# Fitting a minibinder to a probable chorismate pyruvate-lyase

How does a small helical protein grip a surface where greasy side chains lie among charged ones? This site on the probable chorismate pyruvate-lyase 1 of Pseudomonas entomophila is built largely from strands and loops. A partner must cover nonpolar groups while leaving charges and backbone groups either paired or in water.

Target sequence: MDNLWTSLPLPGLSDDQRHWLFAPGSLTLRLKALGRFSLEVTQQRIDFPEPGEAHALGCTTDSPAWIREVALKIDDQVMVCARSLTPMRERRPAWPELAGYGGEPLGSMLYNTPDIHRGAFECQRPQADDPLSRLATSLGQPSGKLLARRSRFLRDGQPLLIAECFVEGFWALLQERSAPLKLAI

Starting binder, 64 residues: MSEEELKKEIKKLFKELKKKLAKRGKKVAKDFEKWFKVFKEYFGPEAIAKSLKRLIEKLEKKEE

The predicted pose of the binder on its target:
């Protein structure tokens, strides 16, 4: 049980990394400013959460969860891998949008719905066995320099956990596209 | 596998999973049954069967 999620900035983060890990608001809108955005739903399934996920959700590892995994792409290149979980509990699902969204980003619903409350961001460098590292690897992304954030949303007391993992290529893209601006200063 | 064979497989897997979940907690099994009806509306039968098999396999490993 090696959950290394912290609400504090990790050691050795650049200013850009700290900004992107903790910036509020829609990640999708921020990604669209960097290039041509697209989203691929890589998997939706029922599965058990990992122990750290169950803890964050306030459930157990025996509580089946609805899991949605996506790749967020800029110019057809994977830049963020994301994993969303909600436990399958209570008689009425609080988060039916996971099932009905298909290939659409959740961001518009999350930030335009007044009854949804977002918790603080946490961040980590995922270890190789972390579900985010496994997702990134399944998409052909190196696991050695991943940076991740997560937050928990609440609706009617029912949680949705969203974790977003920035792959190494994302930081290279930022350096490439911010270099002219830095020189112009 | 035919659609009819897959439907029979899903019913078998669901009953097995529900029984195993009930050993872990009555509320967990009841909540899963209600959510499974919703889940069936959004996914094809192969994805449903795959999810059920995965959950059963993981519960069997916990029993060992």
């Amino acid at each position: 049980m090696d959950n290394l999620w912290t609400s504090l900035p990790l050691p050795g983060l650049s200013d850009d990394q700290r900004h992107w890990l903790f910036a509020p608001g829609s990640l999708t809108l921020r990604l669209k400013a960097l290039g041509r955005f697209s989203l691929e739903v890589t998997q939706q399934r029922i599965d058990f959460p990992e122990p750290g996920e169950a803890h964050a959700l306030g459930c157990t590892t025996d509580s089946p969860a609805w899991i949605r995994e996506v790749a967020l792409k800029i110019d057809d290149q994977v830049m963020v891998c994301a994993r969303s979980l909600t436990p399958m509990r209570e008689r009425r699902p609080a988060w039916p949008e996971l099932a009905g969204y298909g290939g659409e980003p959740l961001g518009s619903m999350l930030y335009n719905t007044p009854d949804i409350h977002r918790g603080a961001f946490e961040c980590q460098r995922p270890q190789a066995d972390d579900p985010l590292s496994r997702l990134a690897t399944s998409l052909g992304q190196p696991s050695g320099k991943l940076l991740a954030r997560r937050s928990r949303f609440l609706r009617d007391g029912q949680p949705l956990l969203i974790a977003e993992c920035f792959v190494e290529g994302f930081w290279a893209l930022l350096q490439e596209r911010s270099a002219p601006l830095k020189l112009a200063i | 596998m035919s659609e009819e064979e897959l439907k029979k497989e899903i019913k078998k897997l669901f009953k097995e999973l529900k029984k195993k979940l009930a050993k872990r907690g009555k509320k967990v099994a009841k909540d899963f049954e209600k959510w499974f009806k919703v889940f069936k509306e959004y996914f094809g039968p192969e994805a449903i069967a795959k999810s059920l098999k995965r959950l059963i396999e993981k519960l069997e490993k916990k029993e060992e």

All structures and binding outcomes here come from computation, not from measurement. Each variant is made from the current lead, the best design so far, and compared with it.

## p.Trp35Phe

Binder Trp35, in helix 2, lies against target Trp66, Met88, Arg89 and Pro93 and hydrogen-bonds to the Arg89 backbone. What happens to predicted binding if we go with p.Trp35Phe?

Result: It gets weaker, and Trp35 stays. Phenylalanine touches target Ile46, Trp66 and Met88 but loses Arg89 and Pro93. Its smaller ring, which has no hydrogen-bond donor, probably serves this loop less well.

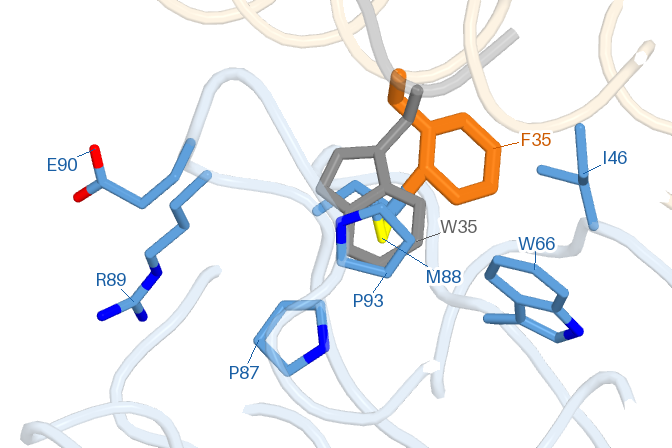
Close-up of p.Trp35Phe, with the old side chain gray, the new one orange and target residues, including Trp66, Met88 and Arg89, blue. Each close-up shows one of several predicted models, with close polar atoms joined by dashes; some don't hold up in repeat predictions, and the text doesn't count them.

## p.Leu55Tyr

Binder Leu55, in helix 3, rests on target Ile46, Asp47 and Phe48. With p.Leu55Tyr, is modelled binding tightened or loosened?

Result: Greatly loosened, by the look of it, so Leu55 stays. The binder cannot be placed reliably, leaving its new contacts unknown. Tyrosine may be too bulky for the space leucine fills.

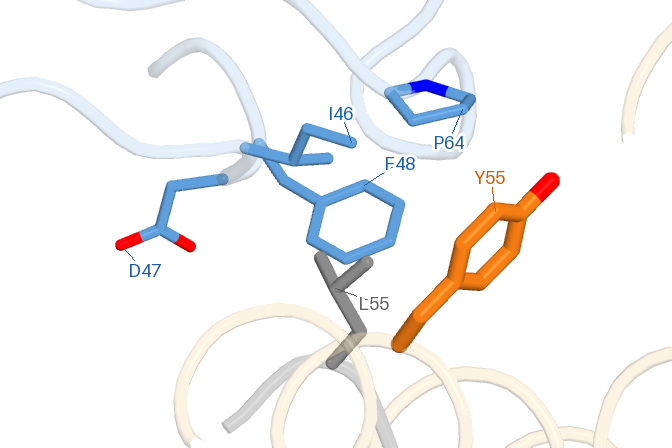
Close-up of p.Leu55Tyr with target Ile46, Asp47, Phe48 and Pro64.

## p.Lys62Arg

Binder Lys62, in helix 3, hydrogen-bonds to the backbone of target Thr61 and forms a salt bridge with target Asp62. Does p.Lys62Arg weaken or strengthen the predicted association?

Result: It strengthens it, and this variant becomes the current lead. Arginine keeps both polar links and also leans on target Phe48 and Thr61. Its broad, flat guanidinium group probably adds packing while preserving the charge.

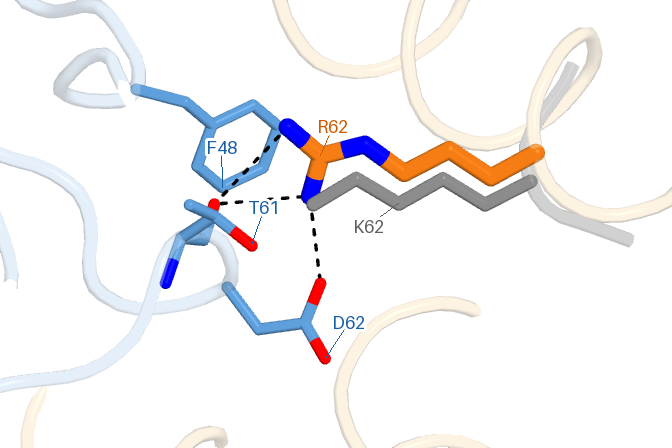
Close-up of p.Lys62Arg with target Phe48, Thr61 and Asp62.

## p.Lys26Glu + p.Phe43Met

Binder Lys26, in helix 2, has no lasting target contact, while the loop residue Phe43 meets target Gln44, Arg45 and Trp66. Which prediction fits p.Lys26Glu + p.Phe43Met: better, worse or tie?

Result: Far worse, and neither mutation is kept. Glu26 stays unengaged, Met43 touches target Ile46 and Trp66, and binder Tyr42 loses its contact with that tryptophan. Removing the aromatic ring may be costly, but its effect cannot be separated from the charge reversal.

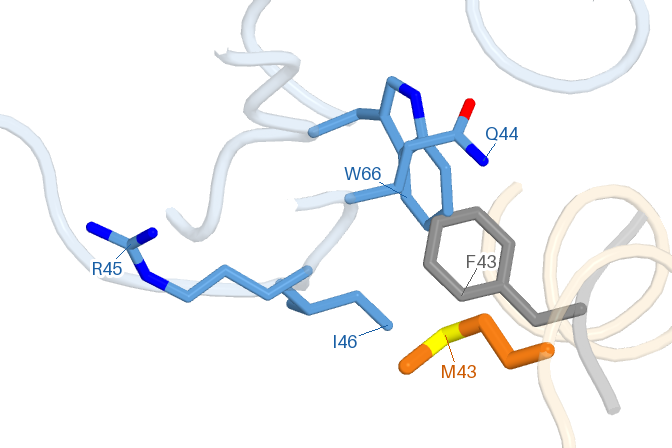
Close-up of p.Phe43Met with target Gln44, Arg45, Ile46 and Trp66.

## p.Leu55Arg + p.Lys58Tyr

In binder helix 3, Leu55 covers target Ile46 through Phe48, while Lys58 pairs with target Asp47 and touches Phe48. Say we engineer in p.Leu55Arg + p.Lys58Tyr: gain, loss or no real change in computed binding?

Result: A large loss, and the pair is dropped. No trustworthy bound arrangement emerges. Putting a charge against nonpolar groups and removing a salt bridge could each contribute.

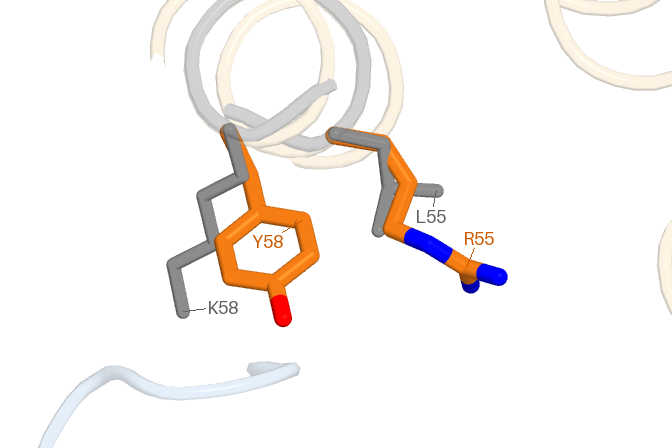
Close-up of p.Leu55Arg + p.Lys58Tyr, with the old binder superimposed on the new pose.

## p.Val38Glu

Binder Val38, in helix 2, touches target Pro93. If you try p.Val38Glu, what outcome for binding do you anticipate?

Result: Essentially no change is predicted, and Val38 stays. Glutamate still touches the proline. Binder Trp35 gains a hydrogen bond to the target Met88 backbone, while binder Arg54 loses its salt bridge to target Asp47, so the shifts may cancel.

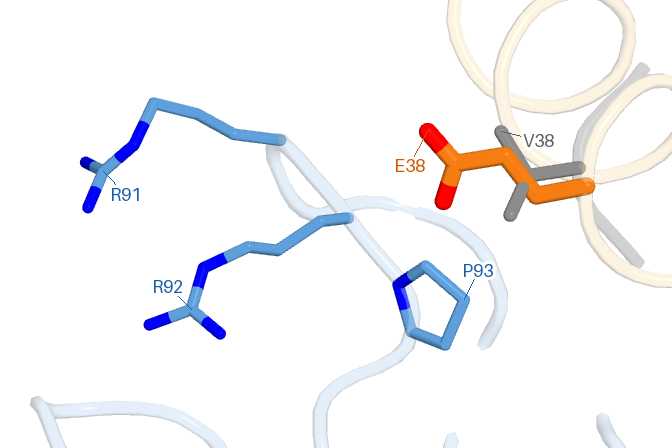
Close-up of p.Val38Glu with target Arg91, Arg92 and Pro93.

## p.Val28His

Binder Val28, in helix 2, only grazes target Asp62 and Pro64. What happens to predicted binding with p.Val28His?

Result: It gets weaker, and Val28 stays. Histidine hydrogen-bonds to target Thr60 and presses against Thr60 and Asp62, but binder Phe32 loses target Pro64 and Met88. The new polar contact seems to come at the expense of more useful nonpolar packing.

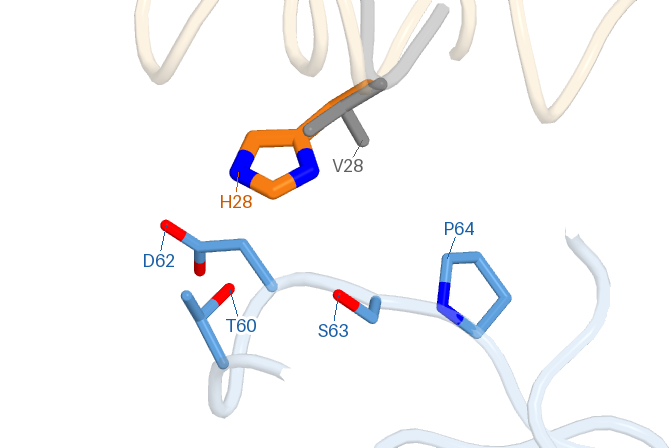
Close-up of p.Val28His with target Thr60, Asp62, Ser63 and Pro64.

## p.Gly44Gln + p.Ala47Ile

Neither binder Gly44, in a loop, nor Ala47, in helix 3, touches the target consistently. Does p.Gly44Gln + p.Ala47Ile weaken or strengthen the modelled association?

Result: It strengthens it slightly, and both mutations enter the current lead. Binder Gln44 lies against target Tyr101 and makes a backbone hydrogen bond with it, while Ile47 brushes target Gln44 and Arg45. A wider interface may explain the gain, though neither mutation is tested alone.

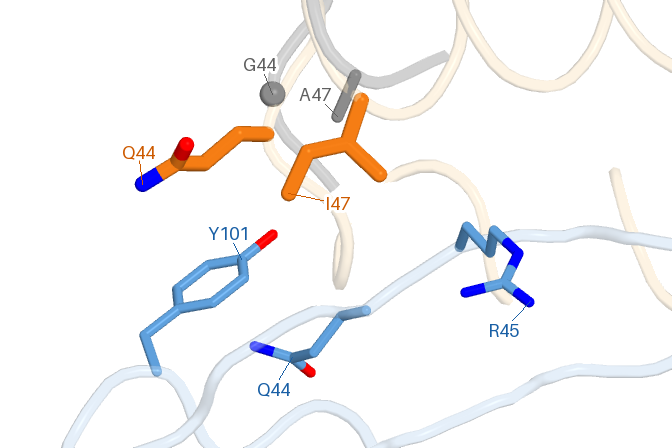
Close-up of p.Gly44Gln + p.Ala47Ile with target Gln44, Arg45 and Tyr101.

## p.Leu17Phe

Binder Leu17, in helix 1, makes no persistent contact with the target. With p.Leu17Phe, is predicted binding tightened or loosened?

Result: Tightened, by the look of it, and this variant becomes the current lead. Phenylalanine reaches target Phe48 and Pro64, probably because its ring spans a gap to nonpolar surface that leucine cannot. Elsewhere, target Trp66 gains contact with binder Ile47 and loses it with binder Trp35.

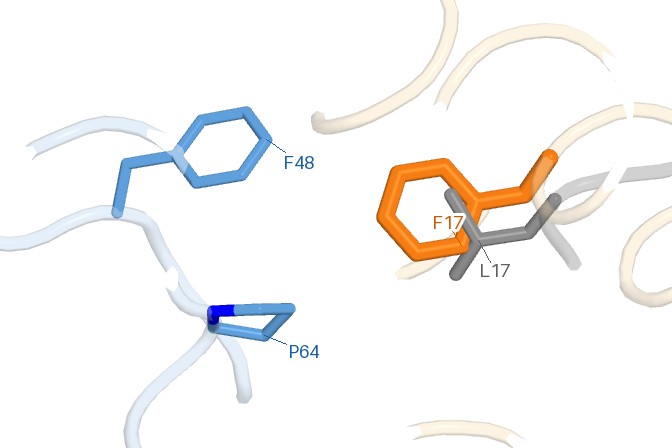
Close-up of p.Leu17Phe with target Phe48 and Pro64.

## p.Phe32Ala + p.Ser51Tyr

Binder Phe32, in helix 2, sits on target Pro64 and Met88. Binder Ser51, in helix 3, touches target Ile46 and hydrogen-bonds to its backbone. Is p.Phe32Ala + p.Ser51Tyr predicted to be better, worse or a tie?

Result: Far worse, and both are discarded. Ala32 scarcely reaches target Met88, while Tyr51 bonds to the target Gln44 backbone instead and rests on Arg45. Binder Phe17 also loses target Phe48. Lost packing at one position and crowding at the other are both plausible causes.

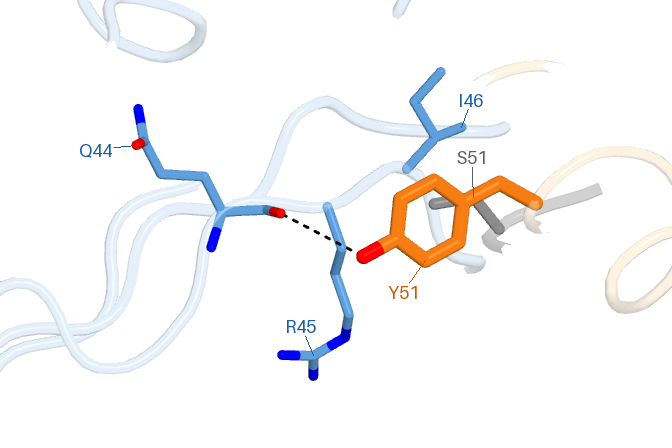
Close-up of p.Ser51Tyr with target Gln44, Arg45 and Ile46.

## p.Tyr42Lys

Binder Tyr42, in helix 2, now lies against target Pro96. Say we introduce p.Tyr42Lys: gain, loss or no real change in computed binding?

Result: No real change, and Tyr42 stays. Lysine only skims target Ala99, which suggests that the ring at this position contributes little in the current lead.

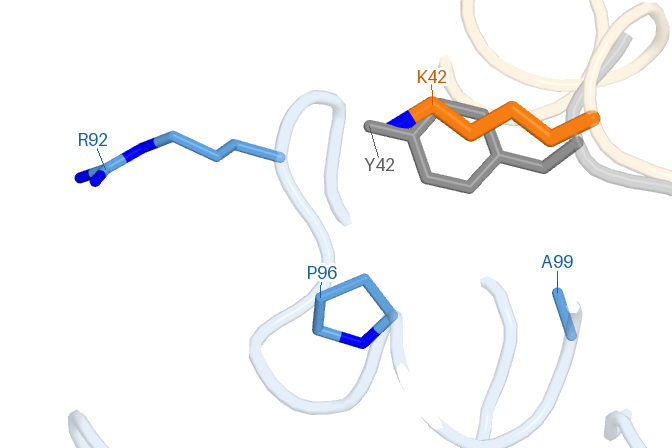
Close-up of p.Tyr42Lys with target Arg92, Pro96 and Ala99.

## p.Arg24Thr + p.Gln44Val

Binder Arg24, in helix 1, forms a salt bridge with target Asp62, and the binder's loop residue Gln44 touches target Tyr101. What would you anticipate for binding from p.Arg24Thr + p.Gln44Val?

Result: A steep decline is predicted, and neither mutation is kept. Thr24 still touches target Asp62 but cannot pair with its charge, and Val44 has no stable target contact. Either loss, or both, could be responsible.

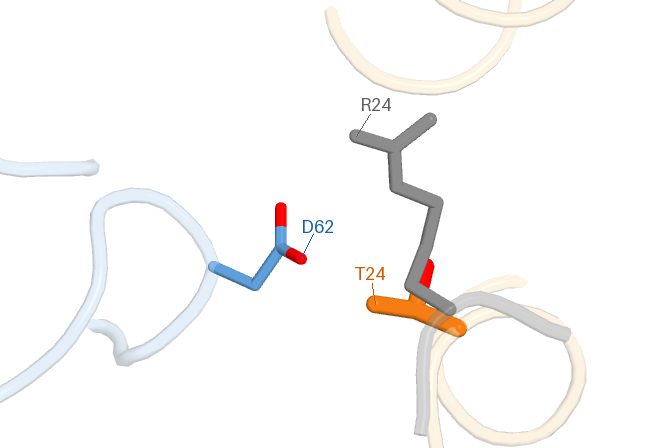
Close-up of p.Arg24Thr with target Asp62.

## p.Leu55Asn

Binder Leu55 lies across target Ile46, Asp47 and Phe48. Does p.Leu55Asn weaken or strengthen the predicted association?

Result: It weakens it, and Leu55 stays. Asparagine hydrogen-bonds to the target Ile46 backbone and still touches Phe48, but binder Lys58 and Arg62 both lose that ring. Together with the tyrosine and arginine variants, this suggests a preference for a medium-sized, nonpolar side chain.

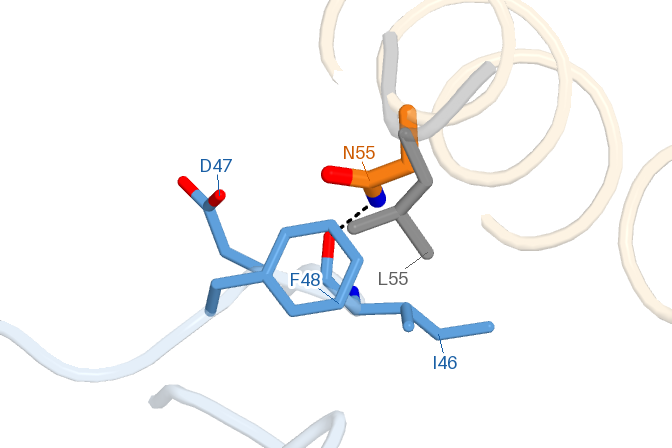
Close-up of p.Leu55Asn with target Ile46, Asp47 and Phe48.

## p.Lys34Asp

Binder Lys34, in helix 2, has no regular partner on the target. With p.Lys34Asp, is modelled binding tightened or loosened?

Result: Seemingly neither, and Lys34 stays. Aspartate touches target Arg91 and forms a salt bridge with it. Such a pair may do little more than repay the cost of displacing water from both charges.

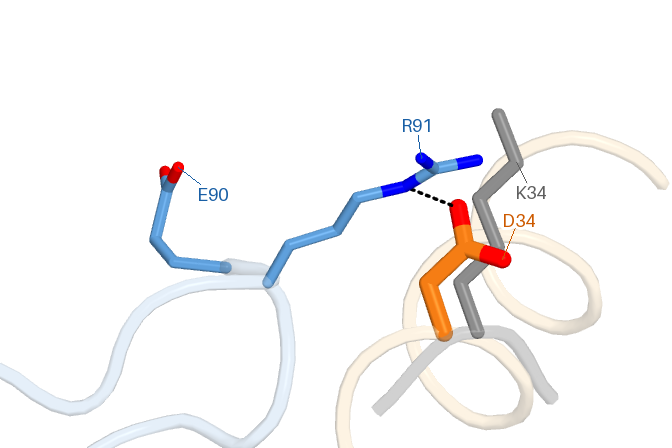
Close-up of p.Lys34Asp with target Glu90 and Arg91.

## p.Trp35Glu

In the current lead, binder Trp35 rests on target Met88 and Arg89. Does p.Trp35Glu weaken or strengthen the computed association?

Result: It weakens it greatly, and Trp35 stays. Glutamate touches target Met88, Arg89 and Pro93 and hydrogen-bonds to the Arg89 backbone, so its contacts alone do not explain the drop. Since phenylalanine also falls short, the large, mostly nonpolar surface of tryptophan probably matters.

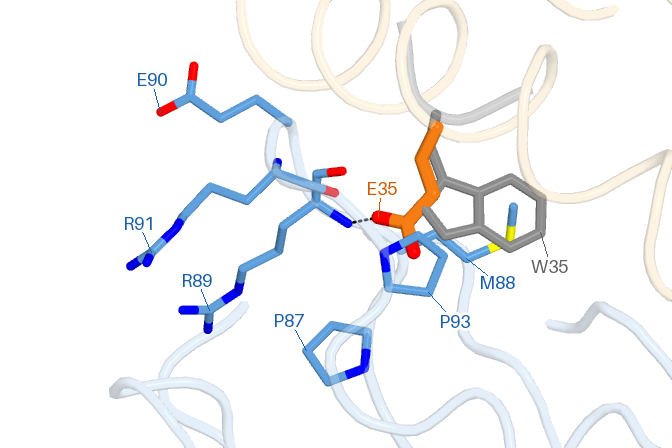
Close-up of p.Trp35Glu with target residues including Met88, Arg89, Glu90 and Pro93.

## The final design

The best design carries p.Leu17Phe + p.Gly44Gln + p.Ala47Ile + p.Lys62Arg. It is predicted to bind far better than the starting binder, and its interface is modelled with confidence.

Final sequence: MSEEELKKEIKKLFKEFKKKLAKRGKKVAKDFEKWFKVFKEYFQPEIIAKSLKRLIEKLEKREE

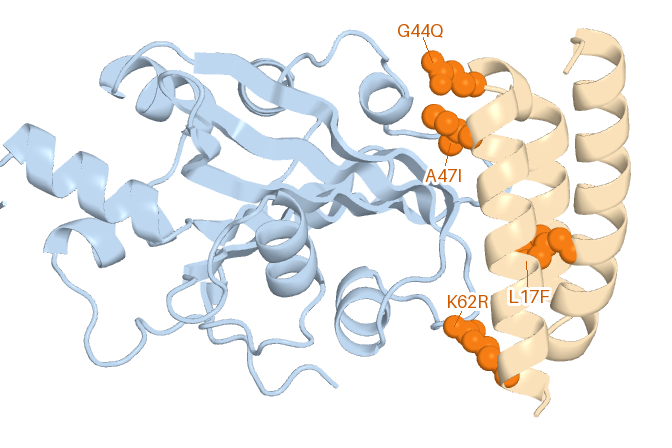
The whole final complex, with the target pale blue, the binder pale orange and side chains that differ from the start as orange spheres.

## What does this target want from a binder?

The predictions favor nonpolar cover over target Ile46, Phe48 and Pro64, shared among binder Phe17, Leu21, Phe32, Leu55 and Leu59. An aromatic ring suits binder position 17, leucine suits 55, and tryptophan suits 35, against target Met88 and Arg89.

They also favor positive side chains at the acidic border, where binder Arg24 and Arg62 pair with target Asp62, and binder Lys58 with target Asp47. Binder Phe43 and Ile47 cover target Trp66, binder Gln44 reaches target Tyr101, and the binder's small Ser51 bonds to the target Ile46 backbone. The evidence for binder positions 24, 32, 43, 44, 47, 51 and 58 comes only from paired mutations.

Binder positions 34, 38 and 42 tolerate the charged replacements tried, without clear benefit. The predictions argue against bulky or polar groups at 55, smaller side chains at 35, and new hydrogen bonds that cost neighbouring packing, as with histidine at 28.